# Interface mutations in a minibinder against TnpV

Target sequence, TnpV protein from Streptomycetaceae: MASITPEPDPAAGHSFTPPTRWPGAVQPPDSPGFEQSAKAWLFDLAPARWQYEDVLHKNPAELARMVRLQLEGDIAAMQTGLRALRDSLMPHKATRGEIGAHPGTADVYAREKAWACAMRDQVKLIEEALIAVCKSSRRQPATGAGIRRRPPLPGPRPMGE

Starting minibinder, 63 residues: NEELERVLRELRAAFRALFKKHGGPDGMRDAKLADPDAPEVRRIEELDEARPLLYYLIRRAAA

Predicted complex (target, then binder):
């Protein structure tokens, strides 16, 4: 097990960033339990107060969008903090007698940003899948009510499909 | 992390019980407004408060 020799640089131009992993708690998108498992996973990430919002229970793609946007905000905030920290540690600013951020804070910003990025990427996968499932449902007509009311055509049906 | 998974499981169960008792999210919201000190509401708030700390500890340990 220890001595595996994969090609470390398999192709020029290929990214070595691993693909975002599908969250283990969420069933595959073609599974009947996909939407419910996705919703449960998203509510695990969301503030608990969002569970009181009926519109989010009924529209999991919107729930996913809101969770993603919250994480995007977290990422932006951490990036802003890193930039401000770098600026406050410049030598000319340090000599002005200002109390700036401690240098150890950079690790905290970096960890928080990295975690938010990883979670945002997973939420984005689920959001895209929820949107795709929603589009498939919209393309299909309502079952039974409007489609079978009238004879489909006076003309012939060309085949027995 | 087992403690986070336990808190998430309990939070889901607590909301599921409220949903069943009050007939959905609107009913749950009305019940909370009517009695914000109900024991089941306070349990949800306690579990929700613990969640960010557990996520943070996992992030801290993974670095």
């Amino acid at each position: 097990m220890a001595s595996i020799t994969p090609e470390p640089d398999p192709a020029a131009g290929h990214s070595f960033t691993p693909p975002t992993r599908w969250p283990g708690a969420v069933q595959p998108p073609d599974s009947p339990g996909f939407e419910q498992s996705a919703k449960a996973w998203l509510f695990d990430l969301a503030p608990a107060r969002w569970q009181y919002e009926d519109v989010l229970h009924k529209n999991p793609a919107e729930l996913a969008r809101m969770v993603r946007l919250q994480l995007e905000g977290d990422i932006a905030a951490m990036q802003t903090g890193l930039r401000a920290l770098r600026d406050s540690l410049m030598p000319h600013k340090a000599t002005r007698g200002e109390i700036g951020a401690h240098p150890g804070t950079a690790d905290v910003y970096a960890r928080e940003k990295a975690w938010a990025c990883a979670m945002r990427d997973q939420v984005k996968l689920i959001e895209e899948a929820l949107i795709a499932v929603c589009k498939s449902s919209r393309r299909q007509p309502a079952t039974g009510a409007g489609i079978r009311r009238r004879p489909p055509l006076p003309g012939p049906r060309p085949m027995g499909e | 992390n087992e403690e986070l998974e336990r808190v998430l499981r309990e939070l889901r169960a607590a909301f599921r019980a409220l949903f069943k008792k009050h007939g959905g999210p609107d009913g749950m919201r009305d019940a909370k407004l009517a009695d914000p000190d109900a024991p089941e509401v306070r349990r949800i708030e306690e579990l929700d408060e613990a969640r960010p700390l557990l996520y943070y500890l996992i992030r801290r340990a993974a670095a």

The site is mostly helical and has two parts: a stretch from target A40 to H57, which includes short loops at A46, P47 and E53, and a patch formed by target R111, E112 and W115. All structures and binding outcomes described here are computed rather than measured.

The binder meets this site with three helices. On helix 1, binder L8 rests against target D44, binder R12 forms a salt bridge with the same aspartate, and binder F15 lies across target A48, Q51 and Y52. On helix 2, binder P25, M28, R29 and K32 gather around target Y52. On helix 3, binder D48, R51 and Y55 hydrogen-bond to the target backbone between D44 and A48, while binder R59 pairs with target E112 and leans on target W115.

Each variant is built on the best design so far, called the current lead, and compared with it. The starting design is the first lead.

## L8->W and M28->E

Benchmarked against the current lead, the variant with L8->W and M28->E ranks far lower for predicted binding. In the lead, binder L8 on helix 1 contacts target D44, and binder M28 on helix 2 lies against target Y52. The variant cannot be placed reliably on the target, so its contacts are unknown.

Tryptophan may be too bulky for the space that leucine occupies, and glutamate brings a negative charge to a position where a nonpolar side chain meets a tyrosine. Either or both could be responsible, and neither mutation is kept.

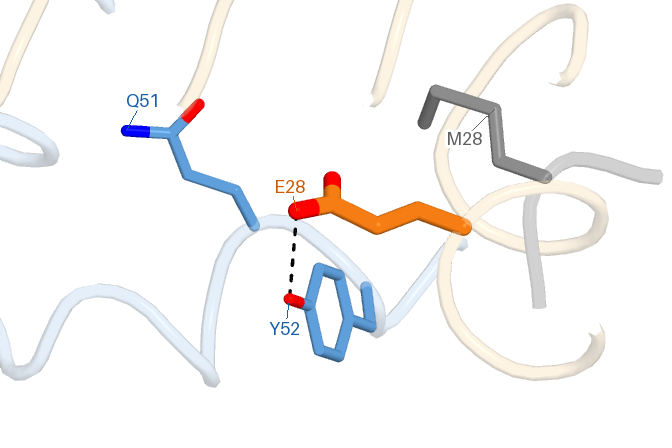
Binder M28->E beside target Q51 and Y52, with the old side chain in gray, the new one in orange and target residues in blue. In every panel, a dashed line is a polar contact in that particular model; the description keeps to bonds found in a majority of the models.

## V41->F and R51->K

Engineered into the current lead, V41->F and R51->K greatly tighten modelled binding to the target. Both lie on helix 3. Binder V41 has no consistent contact with the target, whereas the larger F41 just reaches target Y52. Binder K51 hydrogen-bonds to the backbone of target D44 and A46, as the arginine does before it.

The contacts change little for so large a gain. Lysine's compact ammonium group may fit among the backbone carbonyls better than arginine's broad guanidinium, and phenylalanine may add some nonpolar cover near target Y52, but this variant cannot separate the two effects. Both mutations are carried forward in the new lead.

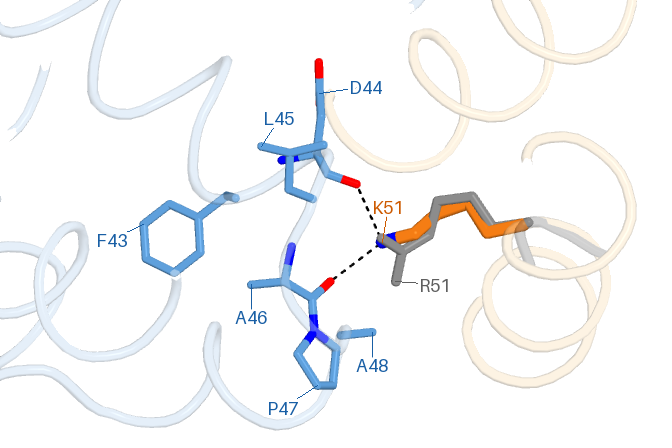
Binder R51->K with the target segment from F43 to A48.

## D48->E

For D48->E, predicted affinity is compromised. Binder D48, on helix 3, sits against target A48 and hydrogen-bonds to its backbone, and binder E48 does the same, so the contacts do not explain the loss. Glutamate has the same charge with an extra methylene group, and may have to fold back or give up more freedom of movement to make the same bond. The lead keeps its aspartate.

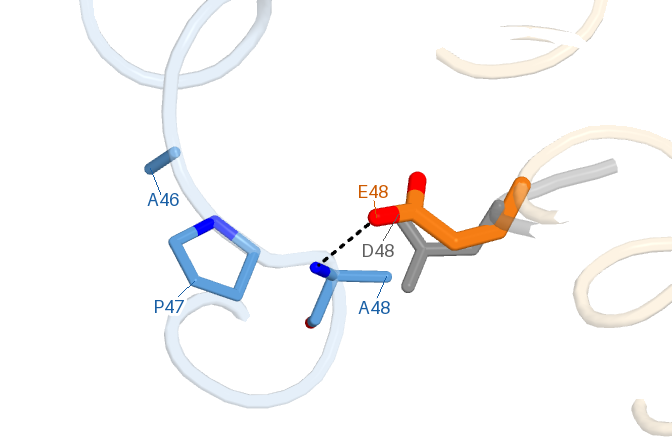
Binder D48->E with target A46, P47 and A48.

## L8->F and F41->E

Once L8->F and F41->E are made, the binder is expected to grip the target far more loosely than the current lead does. The mutations replace the leucine next to target D44 and the phenylalanine that grazes target Y52, and no dependable arrangement of the complex emerges.

A rigid ring at binder position 8 could crowd the interface, while glutamate at position 41 adds an acid near a target stretch that already carries E53 and D54. Both aromatic replacements of L8 accompany large losses, although neither is tested alone. The lead is unchanged.

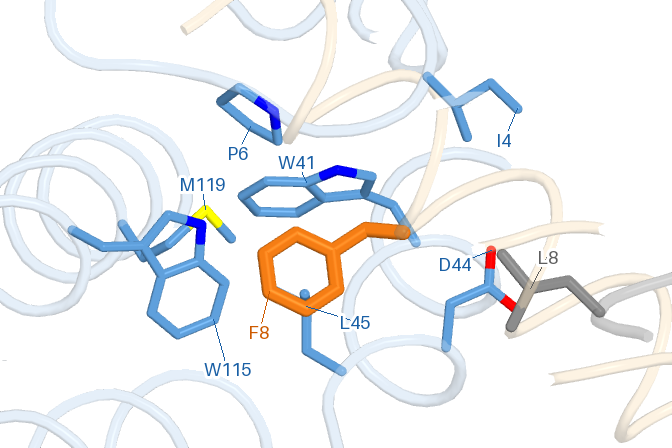
Binder L8->F, with the variant laid onto the earlier design's pose, among target residues including W41, D44, L45 and W115.

## L4->F and F15->L

With the current lead as the baseline, L4->F and F15->L sharply lower computed affinity for the target. Both are on helix 1, where binder L4 makes no lasting target contact and binder F15 spans target A48, Q51 and Y52. The variant's position on the target is too uncertain for new contacts to be assigned.

Loss of the broad ring at position 15 is the more obvious suspect, but extra bulk at position 4 could also disturb the binder. Neither mutation is retained.

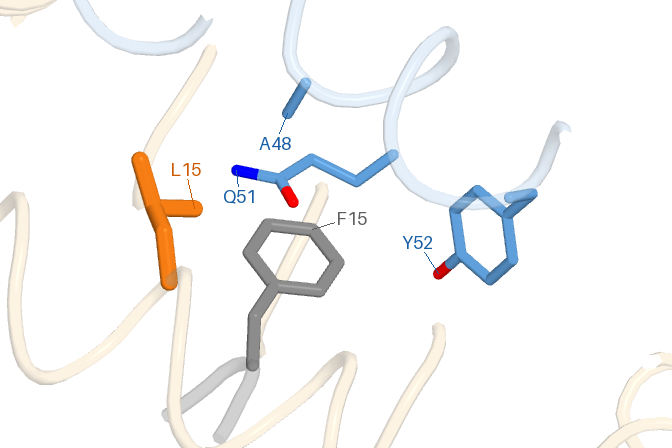
Binder F15->L, with the variant superimposed on the earlier design's pose, beside target A48, Q51 and Y52.

## R42->K and I58->L

The variant with R42->K and I58->L behaves in the predictions as a binder roughly equivalent to the current lead. Neither helix 3 position holds a steady contact with the target before or after mutation. One exchange preserves a positive charge and the other a nonpolar side chain of the same size, which probably leaves the interface undisturbed. The existing lead stands.

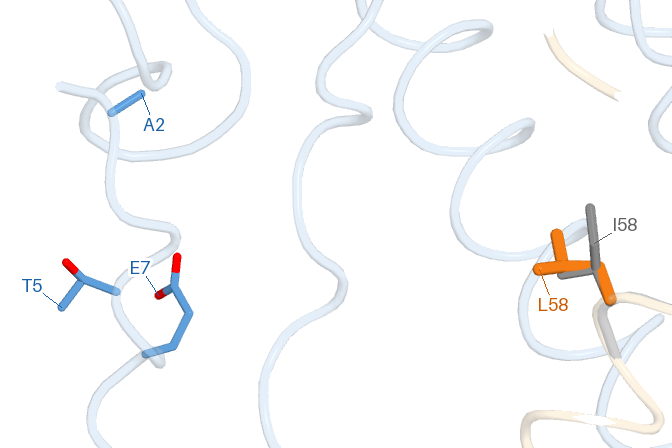
Binder I58->L with target A2, T5 and E7.

## L8->R

Set against the current lead, the L8->R variant ranks far lower for predicted binding. Binder R8 still lies against target D44, as the leucine does, and now also forms a salt bridge with it.

That apparent gain does not account for the result. Target D44 already has a charged partner in binder R12, and binder K51 engages its backbone, so another cation may bring repulsion and a cost for shedding water that outweigh the new pairing. Arginine is also larger than leucine, as are the tryptophan and phenylalanine tried here, which suggests limited room. L8 stays.

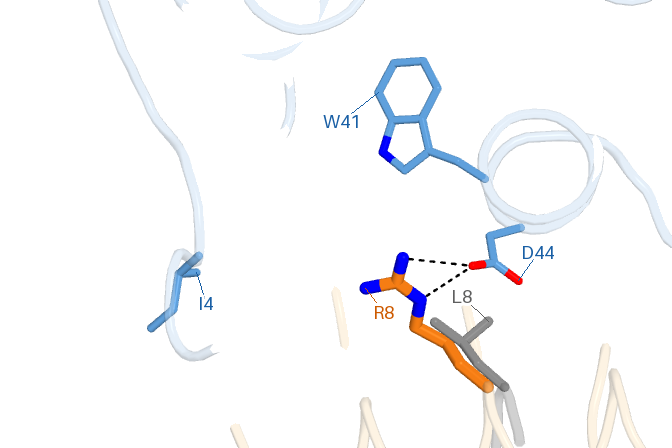
Binder L8->R with target I4, W41 and D44.

## F15->L

Introduced alone into the current lead, F15->L greatly loosens modelled binding. Binder F15 contacts target A48, Q51 and Y52, whereas L15 retains only Q51. Leucine is also hydrophobic, but it seems to lack the reach and flat surface needed to cover this face of the target helix.

The mutation is therefore enough to cause a large predicted loss without L4->F, although that does not show L4->F to be harmless. The lead keeps F15.

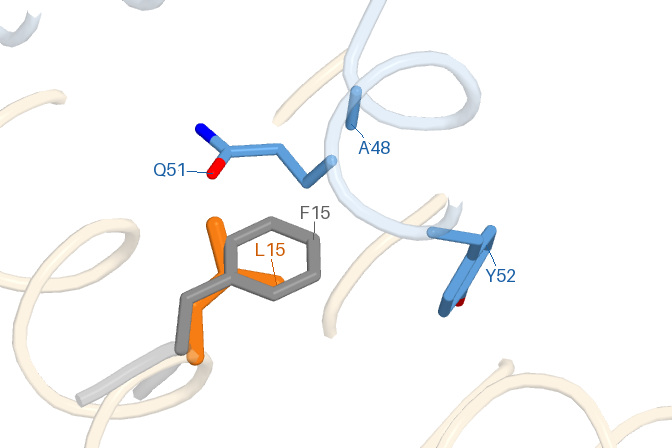
Binder F15->L with target A48, Q51 and Y52.

## F41->Y and I58->L

For F41->Y with I58->L, predicted affinity is essentially unaltered. Binder Y41 brushes target Y52 as lightly as F41 does, and position 58 again has no regular partner on the target. Tyrosine keeps the aromatic ring, and its hydroxyl appears to be tolerated at this edge of the interface without adding anything useful. Neither mutation is adopted.

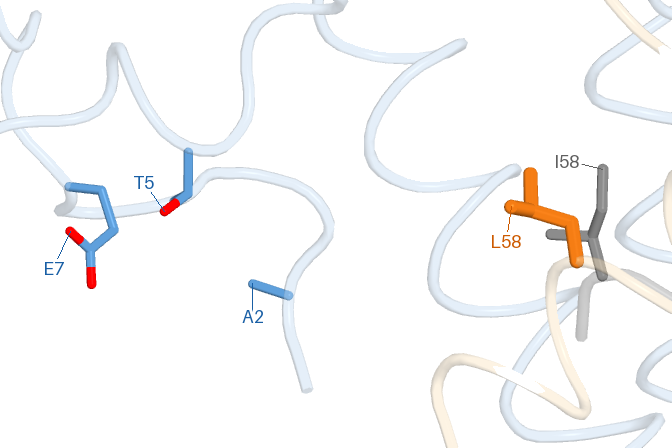
Binder I58->L shown alongside target A2, T5 and E7.

## N1->M and I58->L

Once N1->M and I58->L are made, the binder is expected to grip the target about as tightly as the current lead does. Neither the N-terminal loop residue nor position 58 engages the target consistently, with the old side chains or the new. Elsewhere, binder F19 comes into contact with target Q51, with no clear net benefit.

All the variants containing I58->L come out about level, which suggests that this position accepts either isomer. The lead remains as it is.

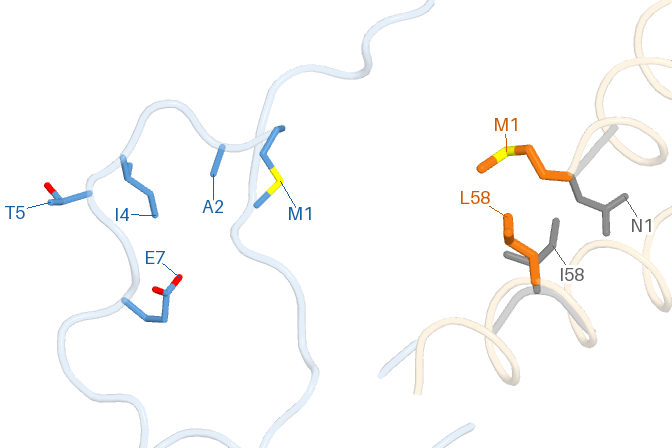
Binder I58->L and N1->M with target M1, A2, I4, T5 and E7.

## R59->W

Relative to the current lead, R59->W sharply lowers computed affinity. Binder R59, near the end of helix 3, forms a salt bridge with target E112 and rests against target W115. Tryptophan keeps the W115 contact and adds one with target A114, but the salt bridge disappears. Binder Y56 also gains a hydrogen bond to target R111.

The new contacts apparently do not make up for the lost charge pair. Arginine seems suited to this patch because it offers both a long side chain to lay against the indole and a positive tip for the glutamate. R59 is retained.

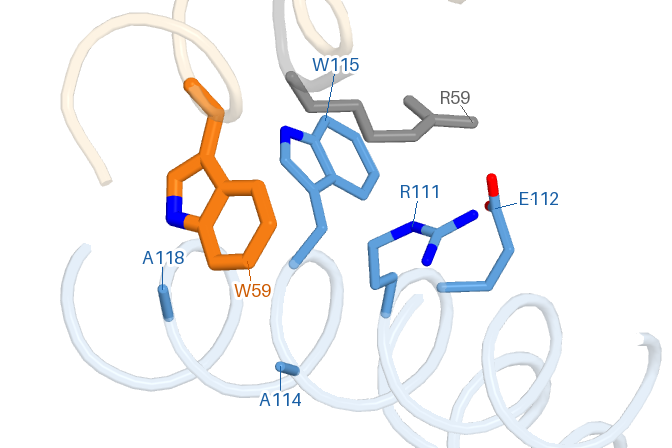
Binder R59->W with target R111, E112, A114, W115 and A118.

## E5->V and R59->F

The variant with E5->V and R59->F is predicted to be a weaker binder than the current lead. Binder position 5, on helix 1, has no stable target contact as either glutamate or valine. Binder F59, like the tryptophan, touches target A114 and W115 and gives up the salt bridge with E112.

The missing charge pair is a plausible cause common to both variants. The loss is smaller here, but the difference could come from either the smaller ring or E5->V. Both mutations are dropped.

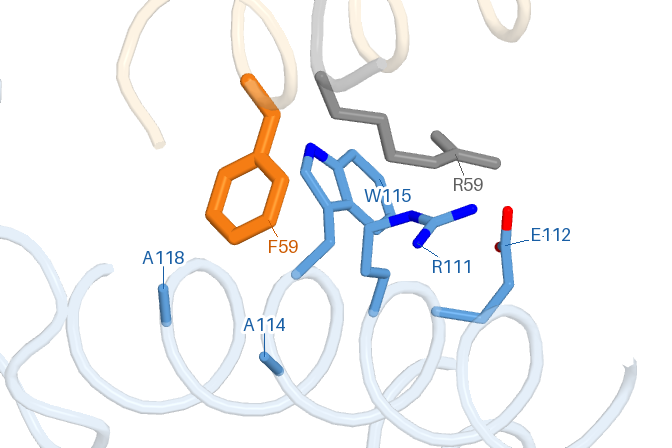
Binder R59->F with target R111, E112, A114, W115 and A118.

## M28->L

Benchmarked against the current lead, the M28->L variant ranks higher for predicted binding. Binder L28 lies against target Y52, as the methionine does, and binder F19 on helix 1 gains a contact with target Q51.

Leucine is branched and less flexible than methionine, so it may offer the tyrosine a firmer nonpolar surface. The F19 contact could contribute, but it also appears with N1->M and I58->L, where there is no clear gain. M28->L joins V41->F and R51->K in the new lead.

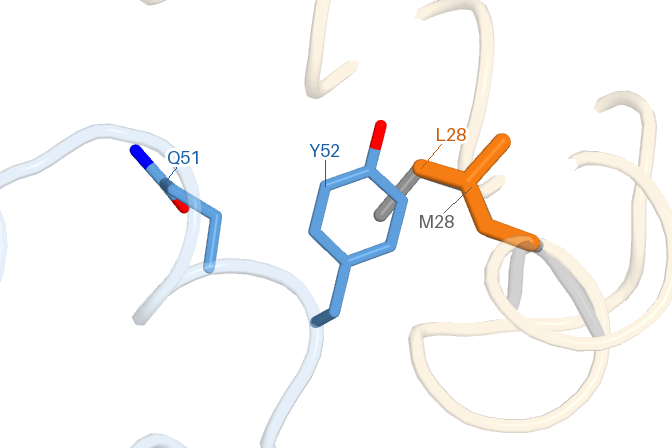
Binder M28->L with target Q51 and Y52.

## F19->L and Y56->F

Built into the current lead, F19->L and Y56->F greatly loosen modelled binding. Binder F19 sits against target Q51 and H57, which the shorter L19 hardly reaches. On helix 3, binder Y56 only skims target E112, and F56 is similarly marginal against R111 and E112. Elsewhere, binder P25 loses its contact with target Y52, while binder R29 gains a salt bridge with target E53.

Weaker packing around target Q51, Y52 and H57 is a likely cause and would echo F15->L. However, removal of the hydroxyl at binder position 56 cannot be ruled out as a contributor. The lead keeps F19 and Y56.

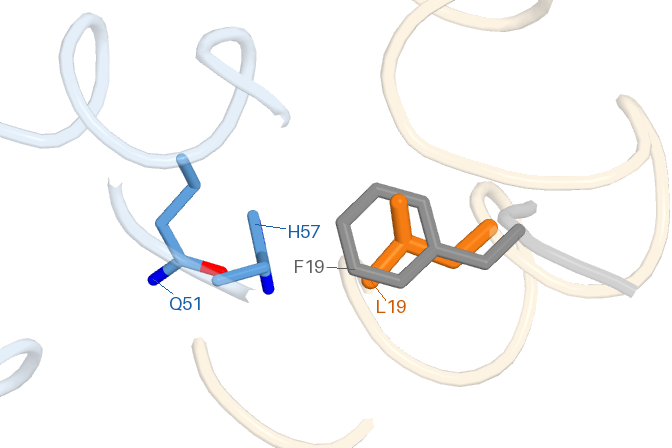
Binder F19->L with target Q51 and H57.

## K51->R

For K51->R, which restores the starting residue, predicted affinity is compromised. Both side chains hydrogen-bond to the backbone of target D44 and A46, so the contacts alone do not distinguish them.

This reversal isolates binder position 51 and supports the inference that lysine's smaller charged tip fits better where the target helix gives way to a loop. It does not establish how much V41->F contributes to the earlier gain. K51 stays.

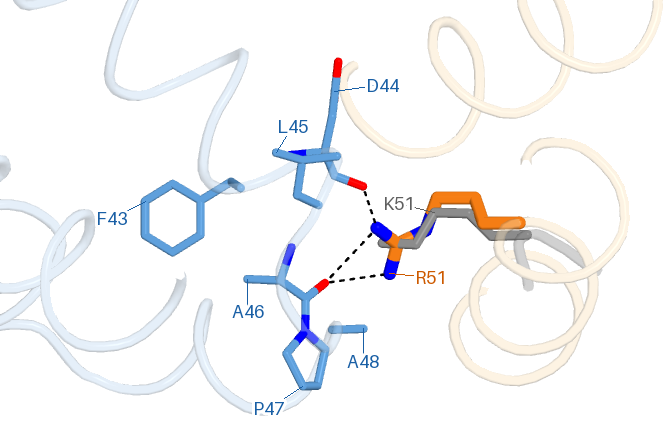
Binder K51->R with the target segment from F43 to A48.

## F15->Q and K51->H

Once F15->Q and K51->H are made, the binder is expected to grip the target far more loosely than the current lead does. The variant yields no trustworthy complex, so only the old contacts can guide interpretation.

Glutamine puts a polar amide in place of the ring that covers target A48, Q51 and Y52. Histidine is shorter than lysine and mostly uncharged at neutral pH, so it may serve the backbone of target D44 and A46 poorly. The two effects cannot be separated, and neither mutation is kept.

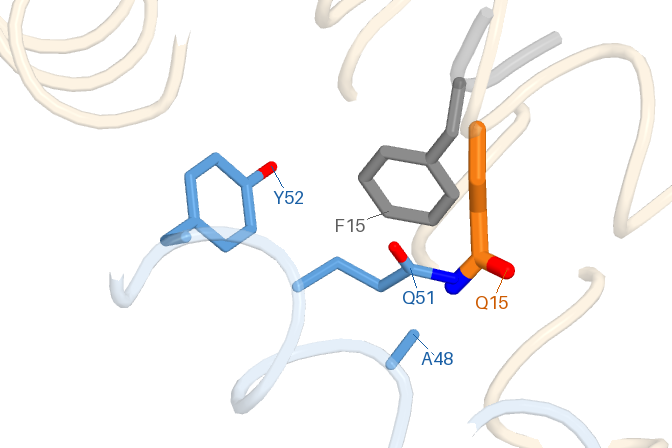
Binder F15->Q, with the variant laid onto the earlier design's pose, beside target A48, Q51 and Y52.

## Final design and target preferences

The best design overall carries M28->L, V41->F and R51->K. It ranks far above the starting design for predicted binding, and its interface is modelled with confidence.

Final sequence: NEELERVLRELRAAFRALFKKHGGPDGLRDAKLADPDAPEFRRIEELDEAKPLLYYLIRRAAA

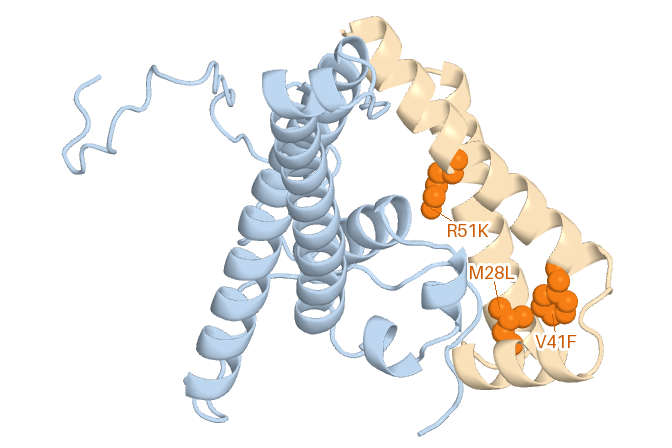
The whole final complex, with the target in pale blue, the binder in pale orange and the side chains that differ from the start as orange spheres.

The predictions favor broad nonpolar cover over target A48, Q51, Y52 and H57. Phenylalanine at binder position 15 has the most direct support, with F19 probably serving a similar role and P25 packing nearby. Leucine is preferred to methionine at position 28, while phenylalanine and tyrosine appear interchangeable at position 41.

Around target D44 to A48, the predictions favor closely fitted side chains: leucine at binder position 8, aspartate over glutamate at 48, and lysine over arginine at 51. Binder R12 and Y55 also engage target D44, although neither is varied. At target E112 and W115, they favor arginine at binder position 59, which supplies both charge and packing.

On the same computed evidence, the changes to avoid are shrinking the ring at binder position 15 and probably at 19, placing arginine and possibly any bulkier residue at 8, and trading the charge at 59 for an aromatic ring. Glutamate at 28 or 41 is suspect, but is seen only alongside other mutations. An added salt bridge or hydrogen bond does not by itself ensure better predicted binding at this site.